Q: The target is the head closure knob, a viral protein from the junction between a phage's head and tail. The binder is a nanobody. Both chains are numbered sequentially as shown, so the nanobody numbers follow no antibody scheme.
Target sequence: MRYDTLISFVKFRRGDYNAETGNYEKASPEKTVTHASVMNAGQETMRLLYGEIRQGALIVQIQGHFEQPFDRIEIAGKPYAVDQRRRLRTKETFIVSEVQ
Starting nanobody: QVQLVESGGGSVQAGGSLRLSCAASGSRFRLHVRGWFRQAPGKEREGVAALNTFENKTYYANSVKGRFTVSLDNAKNTVYLQMNSLKPEDTALYYCAAARGGLTDVLEDYKYDYWGQGTQVTVSA

Predicted structure:
């Protein structure tokens, strides 16, 4: 398995209040870049996790474990939500799907 | 697409109880984080209670600990907020919210992707 894809673990931060919208804006997020293996999720995995075949689901694997808090994984500029996380002895895997 | 519908709001006297419900529909993905927020007139929206099924943990604002309980019925895809020992300062428009995947700081509203329209809770002295 090759760990040749750059990914970012993204943690959202609270920004300034926007009186025009009545909501807080997000500040620039904290990002931690690492190398990962990224592959399309297989049909069996998608059926088990989502109950259907779903385009854009990925399996992300890193060497070791990511120990910092995070909210999303960013891959090629796109945000992904973590739908499943598995900590193995020397590796960690995430099943992710694109947000939007 | 994803729809969140709150119900169970109303008027009660101080010391009373209400149970809010939030049914989720239209999602093709699991909503791992479910939260309740409230906004009183002239105040910022604040997190009240949240449930992170990714971690199997619940979170509460200090102002409601011991009085409010959040729970989830997976079969009905419905989250509840049991509100006991209600006080006039609990008067607000209550929103349910949801987000995909694991998140941190789940009492912060900017973390959430999907929102209901709100249900009014009014507590008279």
């Amino acid at each position: 398995m090759r760990y040749d894809t750059l990914i970012s673990f993204v943690k959202f931060r609270r920004g300034d209040y926007n009186a025009e919208t009545g909501n807080y804006e997000k500040a620039s997020p904290e990002k931690t870049v690492t190398h990962a293996s990224v592959m399309n999720a297989g049909q069996e995995t998608m059926r088990l996790l989502y109950g259907e075949i779903r385009q854009g689901a990925l399996i992300v694997q890193i060497q070791g474990h990511f120990e910092q808090p995070f909210d999303r994984i960013e891959i090629a500029g796109k945000p992904y939500a973590v739908d499943q996380r598995r900590r193995l002895r020397t590796k960690e895997t995430f099943i992710v799907s694109e947000v939007q | 697409q994803v729809q969140l519908v709150e119900s169970g709001g109303g008027s009660v006297q101080a010391g009373g109880s209400l149970r809010l419900s939030c049914a989720a529909s239209g999602s093709r993905f699991r909503l791992h984080v479910r939260g309740w927020f409230r906004q009183a007139p002239g105040k910022e929206r604040e997190g009240v209670a949240a449930l992170n099924t990714f971690e199997n943990k619940t979170y509460y604002a200090n102002s409601v600990k011991g009085r409010f309980t959040v729970s989830l019925d997976n079969a009905k895809n419905t989250v509840y907020l049991q509100m006991n020992s209600l006080k006039p300062e609990d008067t607000a428009l209550y929103y349910c919210a949801a987000a995909r995947g694991g998140l941190t700081d789940v009492l912060e509203d900017y973390k959430y992707d999907y929102w209901g329209q709100g249900t009014q809770v009014t507590v008279s002295a």
How does the starting design sit?

A: Mostly through its long CDR3. Binder Y110 lies against target F12, R13, R14 and K26, while L103, T104 and K111 gather around D71. Binder D105 pairs with K11, and R100 reaches D83 and S97. CDR1 offers R28 to E52 and H32 to D83; F54 in CDR2 covers V82 to R85. Framework residues E44 and R45 touch R14, Y24 and N23. The structures are modelled, and every shift in binding here is a computed prediction, not a measurement.

Q: The first round makes one CDR3 change, D109S. What happens?

A: D109 has no steady target contact. The predicted effect is positive, so D109S is carried forward as the incumbent. S109 now hydrogen-bonds to target N23, though E44 loses its salt bridge with R14. Replacing an unpaired charge with a neutral side chain probably helps.

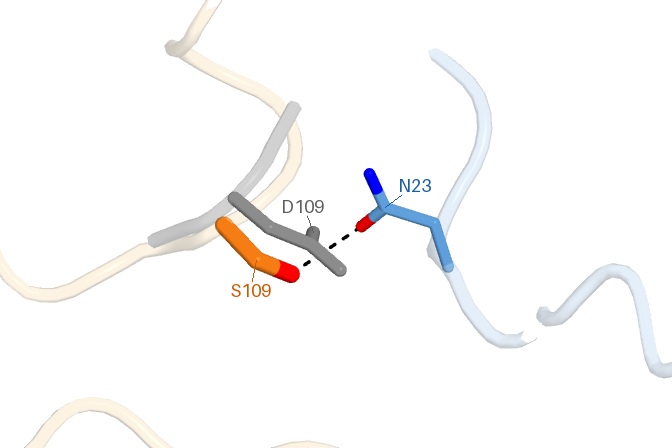
D109S beside target N23, with the old side chain in gray, the new one in orange and the target in blue. Dashes in these pictures mark polar contacts in a single prediction; a bond that most other predictions lack is treated as absent in the text.

Q: Next come F29I in CDR1, F54Y in CDR2, and G102E+L103M in CDR3. How do they fare together?

A: In the incumbent, F29 touches R54, F54 covers V82 to R85, G102 makes a backbone hydrogen bond with V82, and L103 lies against F12 and D71. The set comes out behind in the prediction, and the incumbent stays. E102 gains a salt bridge with R85, but Y54 makes only slight contact, M103 loses F12 and I29 shifts to Y50. The new charge pair evidently doesn't compensate, and the contacts don't show which change is at fault.

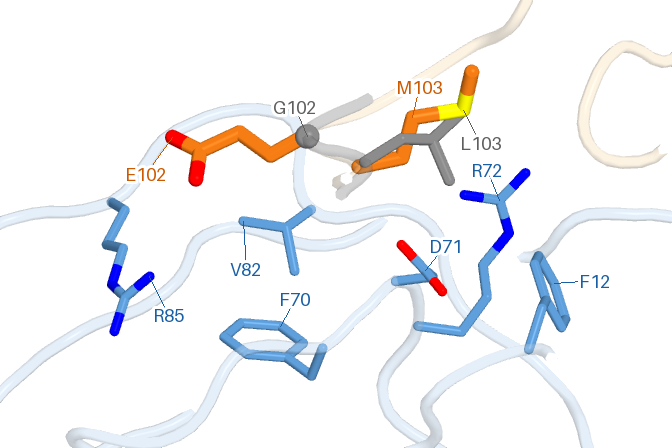
G102E and L103M near target F12, D71, V82 and R85.

Q: What about F54N+R100H+T104M+E108T?

A: F54 covers V82 to R85, R100 bonds with D83 and S97, T104 hydrogen-bonds to D71 and touches P69 and F70, and E108 forms a salt bridge with R14. Predicted affinity is much lower, so nothing is kept. N54 retains only D83, H100 moves to V99, M104 keeps P69 and its backbone bond to D71, and T108 finds no steady partner. Losing the negative charge opposite R14 may contribute, but four changes are mixed here.

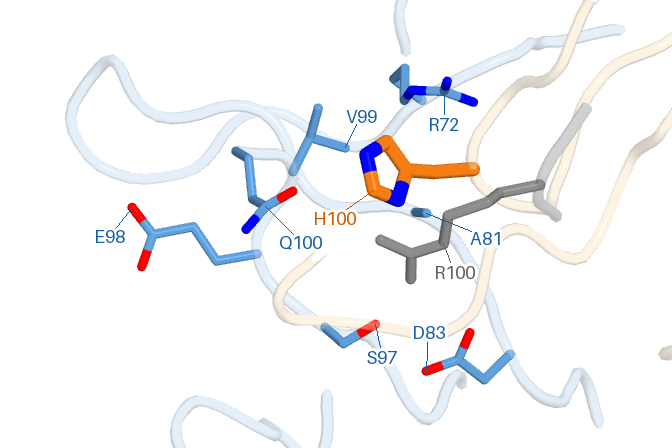
R100H near target R72, D83, S97 and V99.

Q: Now F29W+F54Y+G102L+T104R. Does this set do anything for the incumbent?

A: The old residues touch R54 (F29), V82 to R85 (F54), V82 (G102), and P69, F70 and D71 (T104). This round underperforms in silico, and the incumbent stands. W29 adds S97 and L102 adds side-chain contact with V82 and Q84, but R104 keeps only P69. T104's lost hydrogen bonds to D71 could be part of the reason; the design also loses the D105 salt bridge with K11.

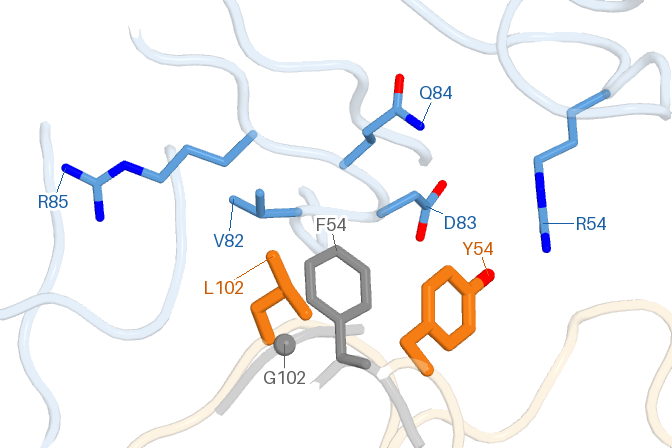
F54Y and G102L near target V82, D83, Q84 and R85, with the old binder laid onto the new pose.

Q: The next set lies entirely in CDR3: R100Y+G102S+L103Y+E108N. What is predicted?

A: R100 serves R72, A81, D83 and S97; G102 holds V82 by its backbone; L103 touches F12 and D71; E108 pairs with R14. Together the changes are expected to hurt badly, so all are dropped. The model doesn't settle on a trustworthy arrangement, so no new contacts can be read. Asparagine does lack the charge E108 offers R14, which is one plausible factor.

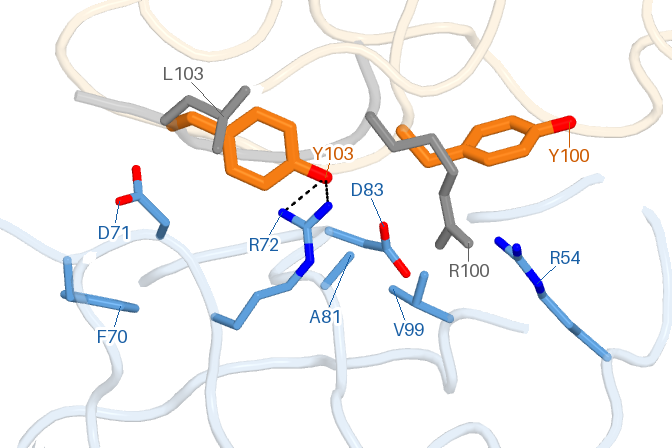
R100Y and L103Y near target F70, D71, R72 and D83.

Q: And R100Y alone?

A: R100 has a salt bridge with D83, a hydrogen bond to S97, contact with A81 and a backbone hydrogen bond to R72. Predicted affinity is essentially unchanged, and the incumbent keeps its arginine. Y100 retains only the backbone bond to R72. The side-chain contacts of R100 therefore seem to add little on balance.

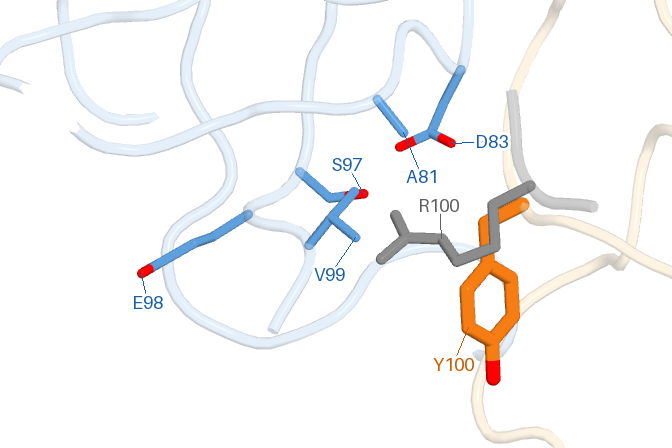
R100Y near target A81, D83, S97 and V99.

Q: How does F29V+F54H+L103H+S109T compare?

A: F29 touches R54, F54 spans V82 to R85, L103 meets F12 and D71, and S109 hydrogen-bonds to N23. The predicted effect is strongly negative, and the incumbent remains. V29 and H103 make only fleeting contacts, and H54 keeps just V82. T109 still engages N23 and adds a bond to the backbone of Y24. Swapping greasy L103 for a more polar ring is a possible cause, though not an isolated one.

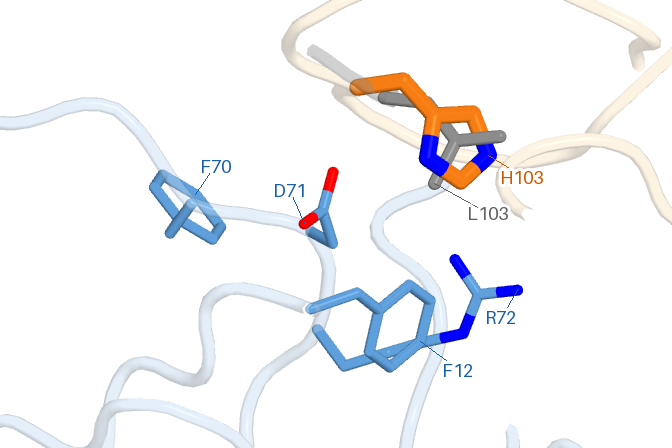
L103H near target F12, F70, D71 and R72.

Q: Then two CDR1 changes, F29W+H32Y?

A: F29 lies against R54; H32 touches D83 and hydrogen-bonds to its backbone. The prediction barely moves, so the pair is not adopted. W29 reaches Y50, R54 and S97, and Y32 reproduces both D83 contacts. Elsewhere R100 loses its salt bridge with D83, so gains and losses may roughly cancel.

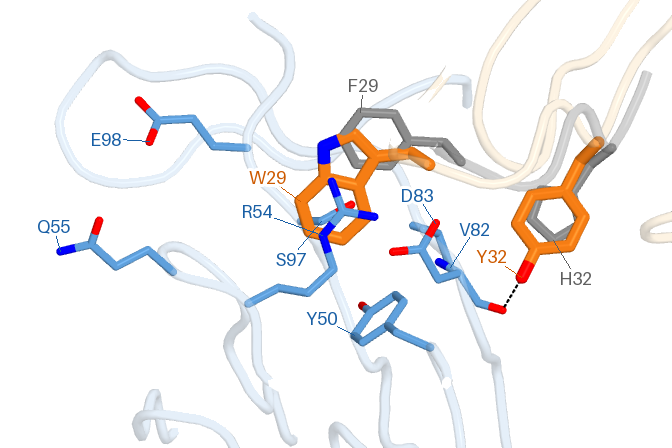
F29W and H32Y near target Y50, R54, D83 and S97.

Q: What follows from F29L+R100K+L103G+K111P?

A: F29 touches R54, R100 bonds with D83 and S97, L103 meets F12 and D71, and K111 forms a salt bridge with D71. The set falls far behind in the prediction and is discarded. L29 adds Y50, K100 keeps only its backbone bond to R72 and sits near like-charged R54, G103 makes a backbone bond with F70, and P111 makes little contact. Proline cannot supply the charge K111 gives D71, a likely contributor.

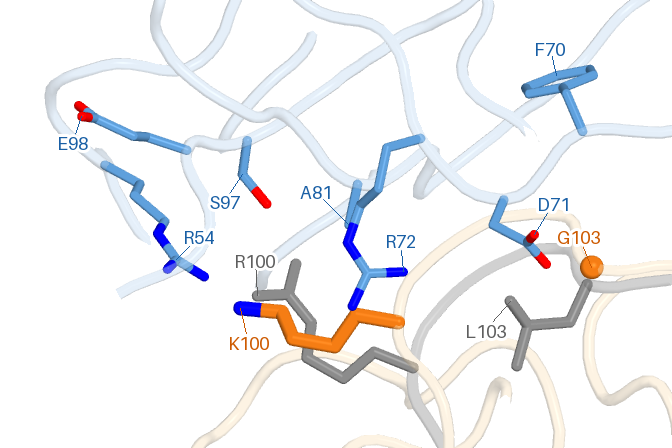
R100K and L103G near target R54, F70, D71 and R72.

Q: L103H now appears by itself. What does it do?

A: L103 lies against F12 and D71. The change is expected to hurt, and leucine stays in the incumbent. H103 still touches F12 and gains a hydrogen bond to R72, but leaves D71. A more polar ring probably suits the contact with F12 less well than leucine does.

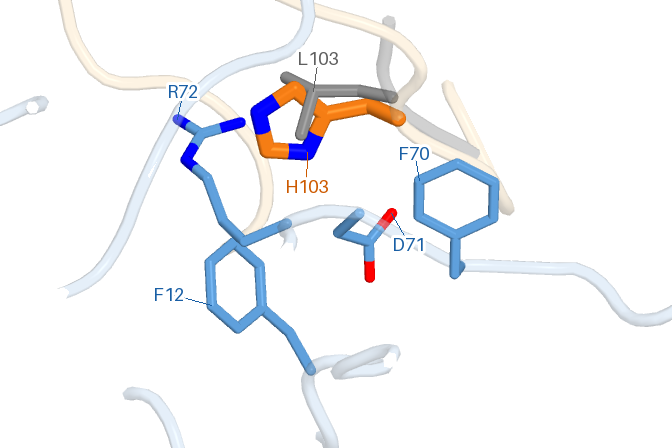
L103H near target F12, D71 and R72.

Q: And H32V+F54W?

A: H32 meets D83 and hydrogen-bonds to its backbone, while F54 covers V82 to R85. Predicted affinity is lower, so neither change is kept. V32 has no steady contact, W54 keeps only V82, and R100 loses D83 as well. Valine's side chain cannot hydrogen-bond to D83, which may explain part of the drop.

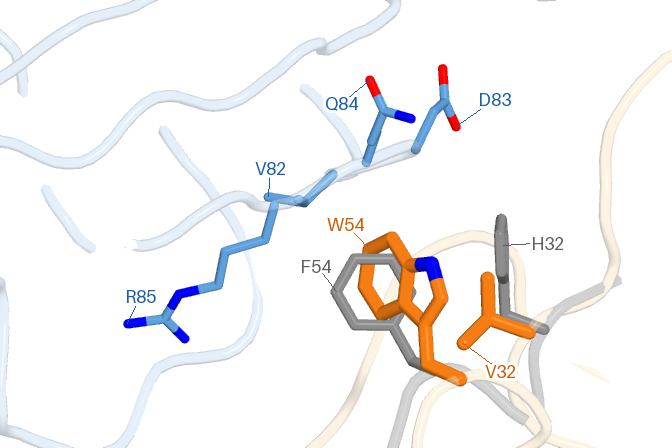
H32V and F54W near target V82, D83, Q84 and R85.

Q: Next, E108I alone?

A: E108 forms a salt bridge with R14. This single change is predicted to be far worse, and the incumbent keeps its glutamate. I108 has no steady contact, and Y110 loses backbone bonds to N23 and K26. An uncharged side chain cannot pair with R14, the likeliest reason.

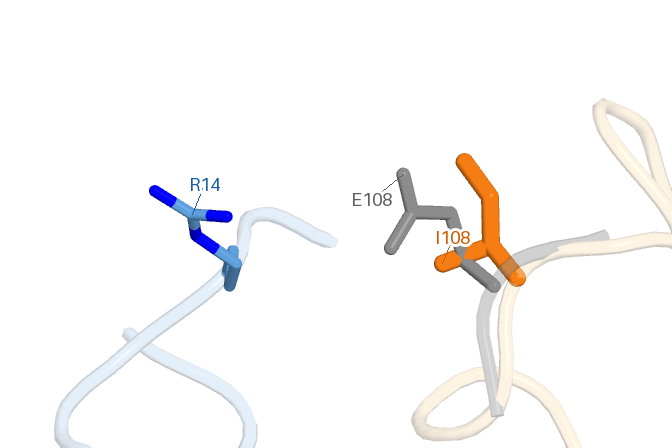
E108I near target R14.

Q: How about G102N+E108N+S109P+K111R?

A: G102 bonds with V82 through its backbone, E108 pairs with R14, S109 hydrogen-bonds to N23, and K111 touches F12 and pairs with D71. The group does far worse in silico and is rejected. N102 switches to F70 and R72, N108 scarcely meets R14, P109 touches nothing steadily, and R111 keeps F12 but not D71. The lost charge at 108 may again matter, alongside three other changes.

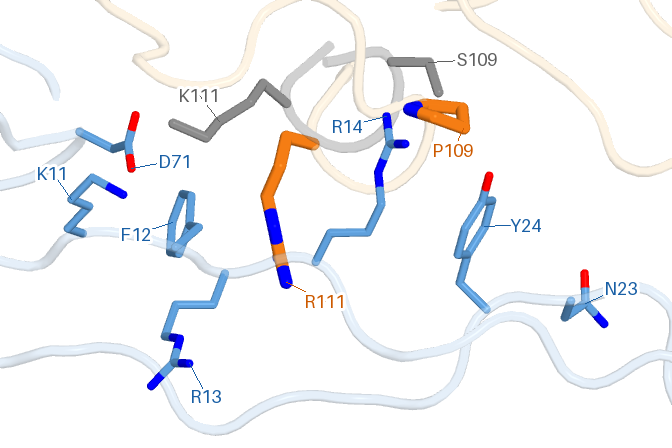
S109P and K111R near target F12, R14, N23 and D71.

Q: And two lysines, F54K+L103K?

A: F54 covers V82 to R85; L103 meets F12 and D71. The pair is expected to hurt a great deal, so both residues stay. The modelled arrangement is too uncertain to read contacts. Putting charge in place of two hydrophobic side chains is a plausible cause.

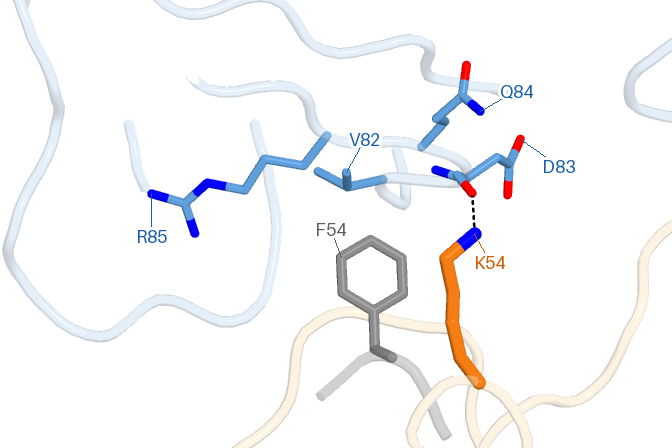
F54K near target V82, D83, Q84 and R85.

Q: What if Y110 becomes glycine, Y110G?

A: Y110 lies against F12, R13, R14, Y24 and K26, with hydrogen bonds to the backbone of R14 and, from its own backbone, to N23 and K26. Predicted affinity falls sharply, and the incumbent keeps tyrosine. G110 just grazes Y24 and K26. With no side chain, glycine cannot replace the broad aromatic contact.

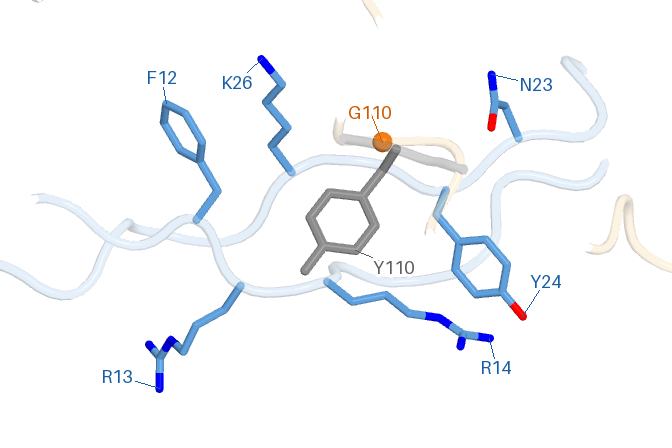
Y110G near target F12, R13, R14 and K26.

Q: Now F54I in CDR2 with D105E in CDR3?

A: F54 covers V82 to R85, and D105 pairs with K11. The pair comes out ahead in the prediction, and both changes enter the new incumbent. I54 touches only D83, while E105 preserves the charge pair with K11. Y110 also gains a bond to the backbone of F12. Since several other contacts disappear, the contacts don't really explain the gain, nor which change earns it.

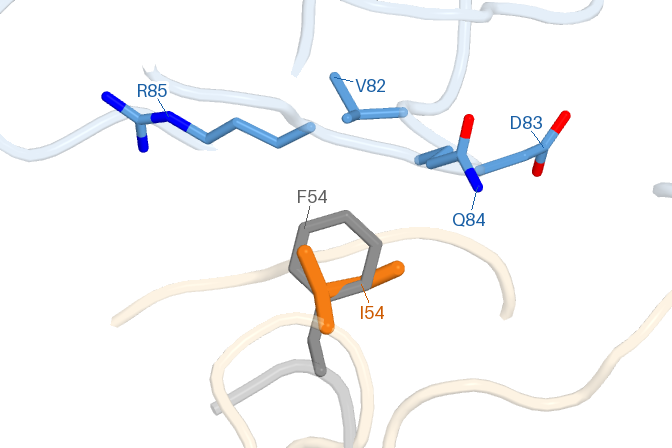
F54I near target V82, D83, Q84 and R85.

Q: Four more: R28K+R30K in CDR1 and G102N+S109L in CDR3?

A: R28 makes a backbone bond to R54, R30 barely contacts L49, G102 bonds with V82 by its backbone, and S109 hydrogen-bonds to N23. The set outperforms the incumbent in silico and replaces it. K28 and N102 keep their backbone bonds, N102 adds side-chain contact with V82, K30 touches nothing steadily, and L109 lies against N23 and Y24. The larger hydrophobic surface of L109 may help, but no change is tested alone.

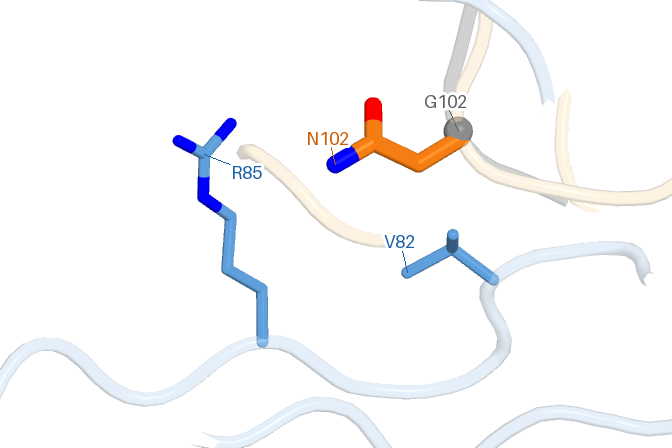
G102N near target V82 and R85.

Q: Finally, I54F+R100Y+T104G+L109P?

A: I54 touches D83; R100 bonds with R72 and S97 and meets V99; T104 touches P69 and hydrogen-bonds to D71; L109 meets N23 and Y24. The predicted effect is heavily negative, and the incumbent stands. F54 regains V82, Y100 keeps R72 and V99, G104 has only its backbone bond to D71, and P109 hardly meets N23. Glycine's missing side chain at 104 may contribute, but the changes are not separated.

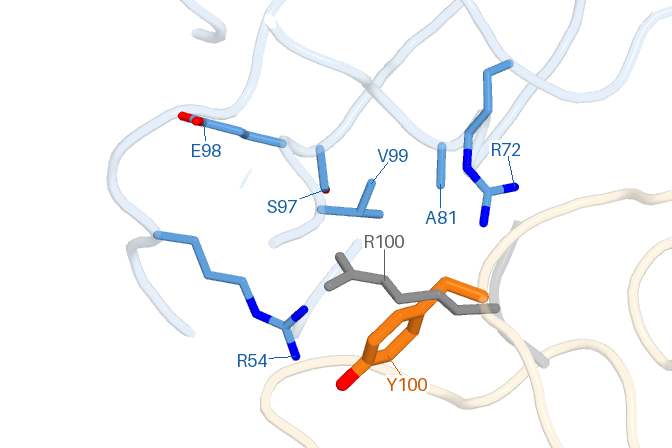
R100Y near target R54, R72, S97 and V99.

Q: Which design ends up best?

A: The one carrying R28K+R30K+F54I+G102N+D105E+D109L relative to the start. It is predicted to be far better than the starting design.
Final nanobody: QVQLVESGGGSVQAGGSLRLSCAASGSKFKLHVRGWFRQAPGKEREGVAALNTIENKTYYANSVKGRFTVSLDNAKNTVYLQMNSLKPEDTALYYCAAARGNLTEVLELYKYDYWGQGTQVTVSA

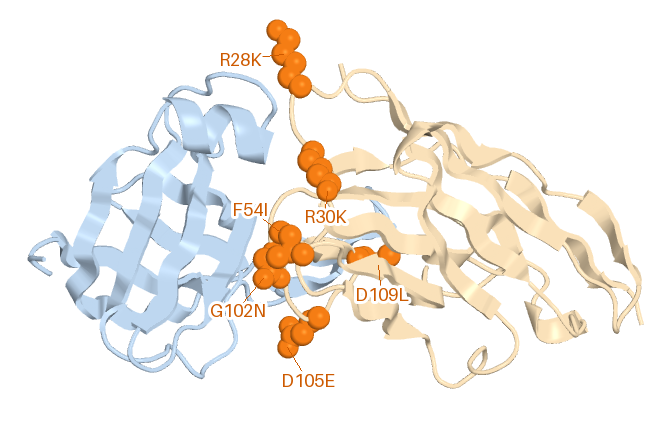
The whole final complex, with the target in pale blue, the binder in pale orange and the side chains that differ from the start as orange spheres.

Q: So what does this target want from a binder?

A: The predictions favor a CDR3 that matches the target's charges around a hydrophobic core. The clearest evidence comes from single changes: keep a broad aromatic at 110 against F12, R13, R14 and K26, a negative charge at 108 for R14, and a leucine at 103 for F12 and D71. An acid at 105 suits K11, and both aspartate and glutamate make that pair. T104 and K111 both engage D71; every set that replaces either one does worse, though always alongside other changes.

At 109, avoid the unpaired aspartate: serine helps alone, leucine appears in a better set, and proline appears only in much worse ones. Position 100 is tolerant, at least of tyrosine. At 54, isoleucine belongs to a better set, while polar, charged or larger aromatic replacements appear only in worse ones, so a modest hydrophobic is the safer choice. H32 can probably become tyrosine, which keeps the D83 contacts; valine loses them. Position 102 remains open, since asparagine appears in both a better set and a far worse one.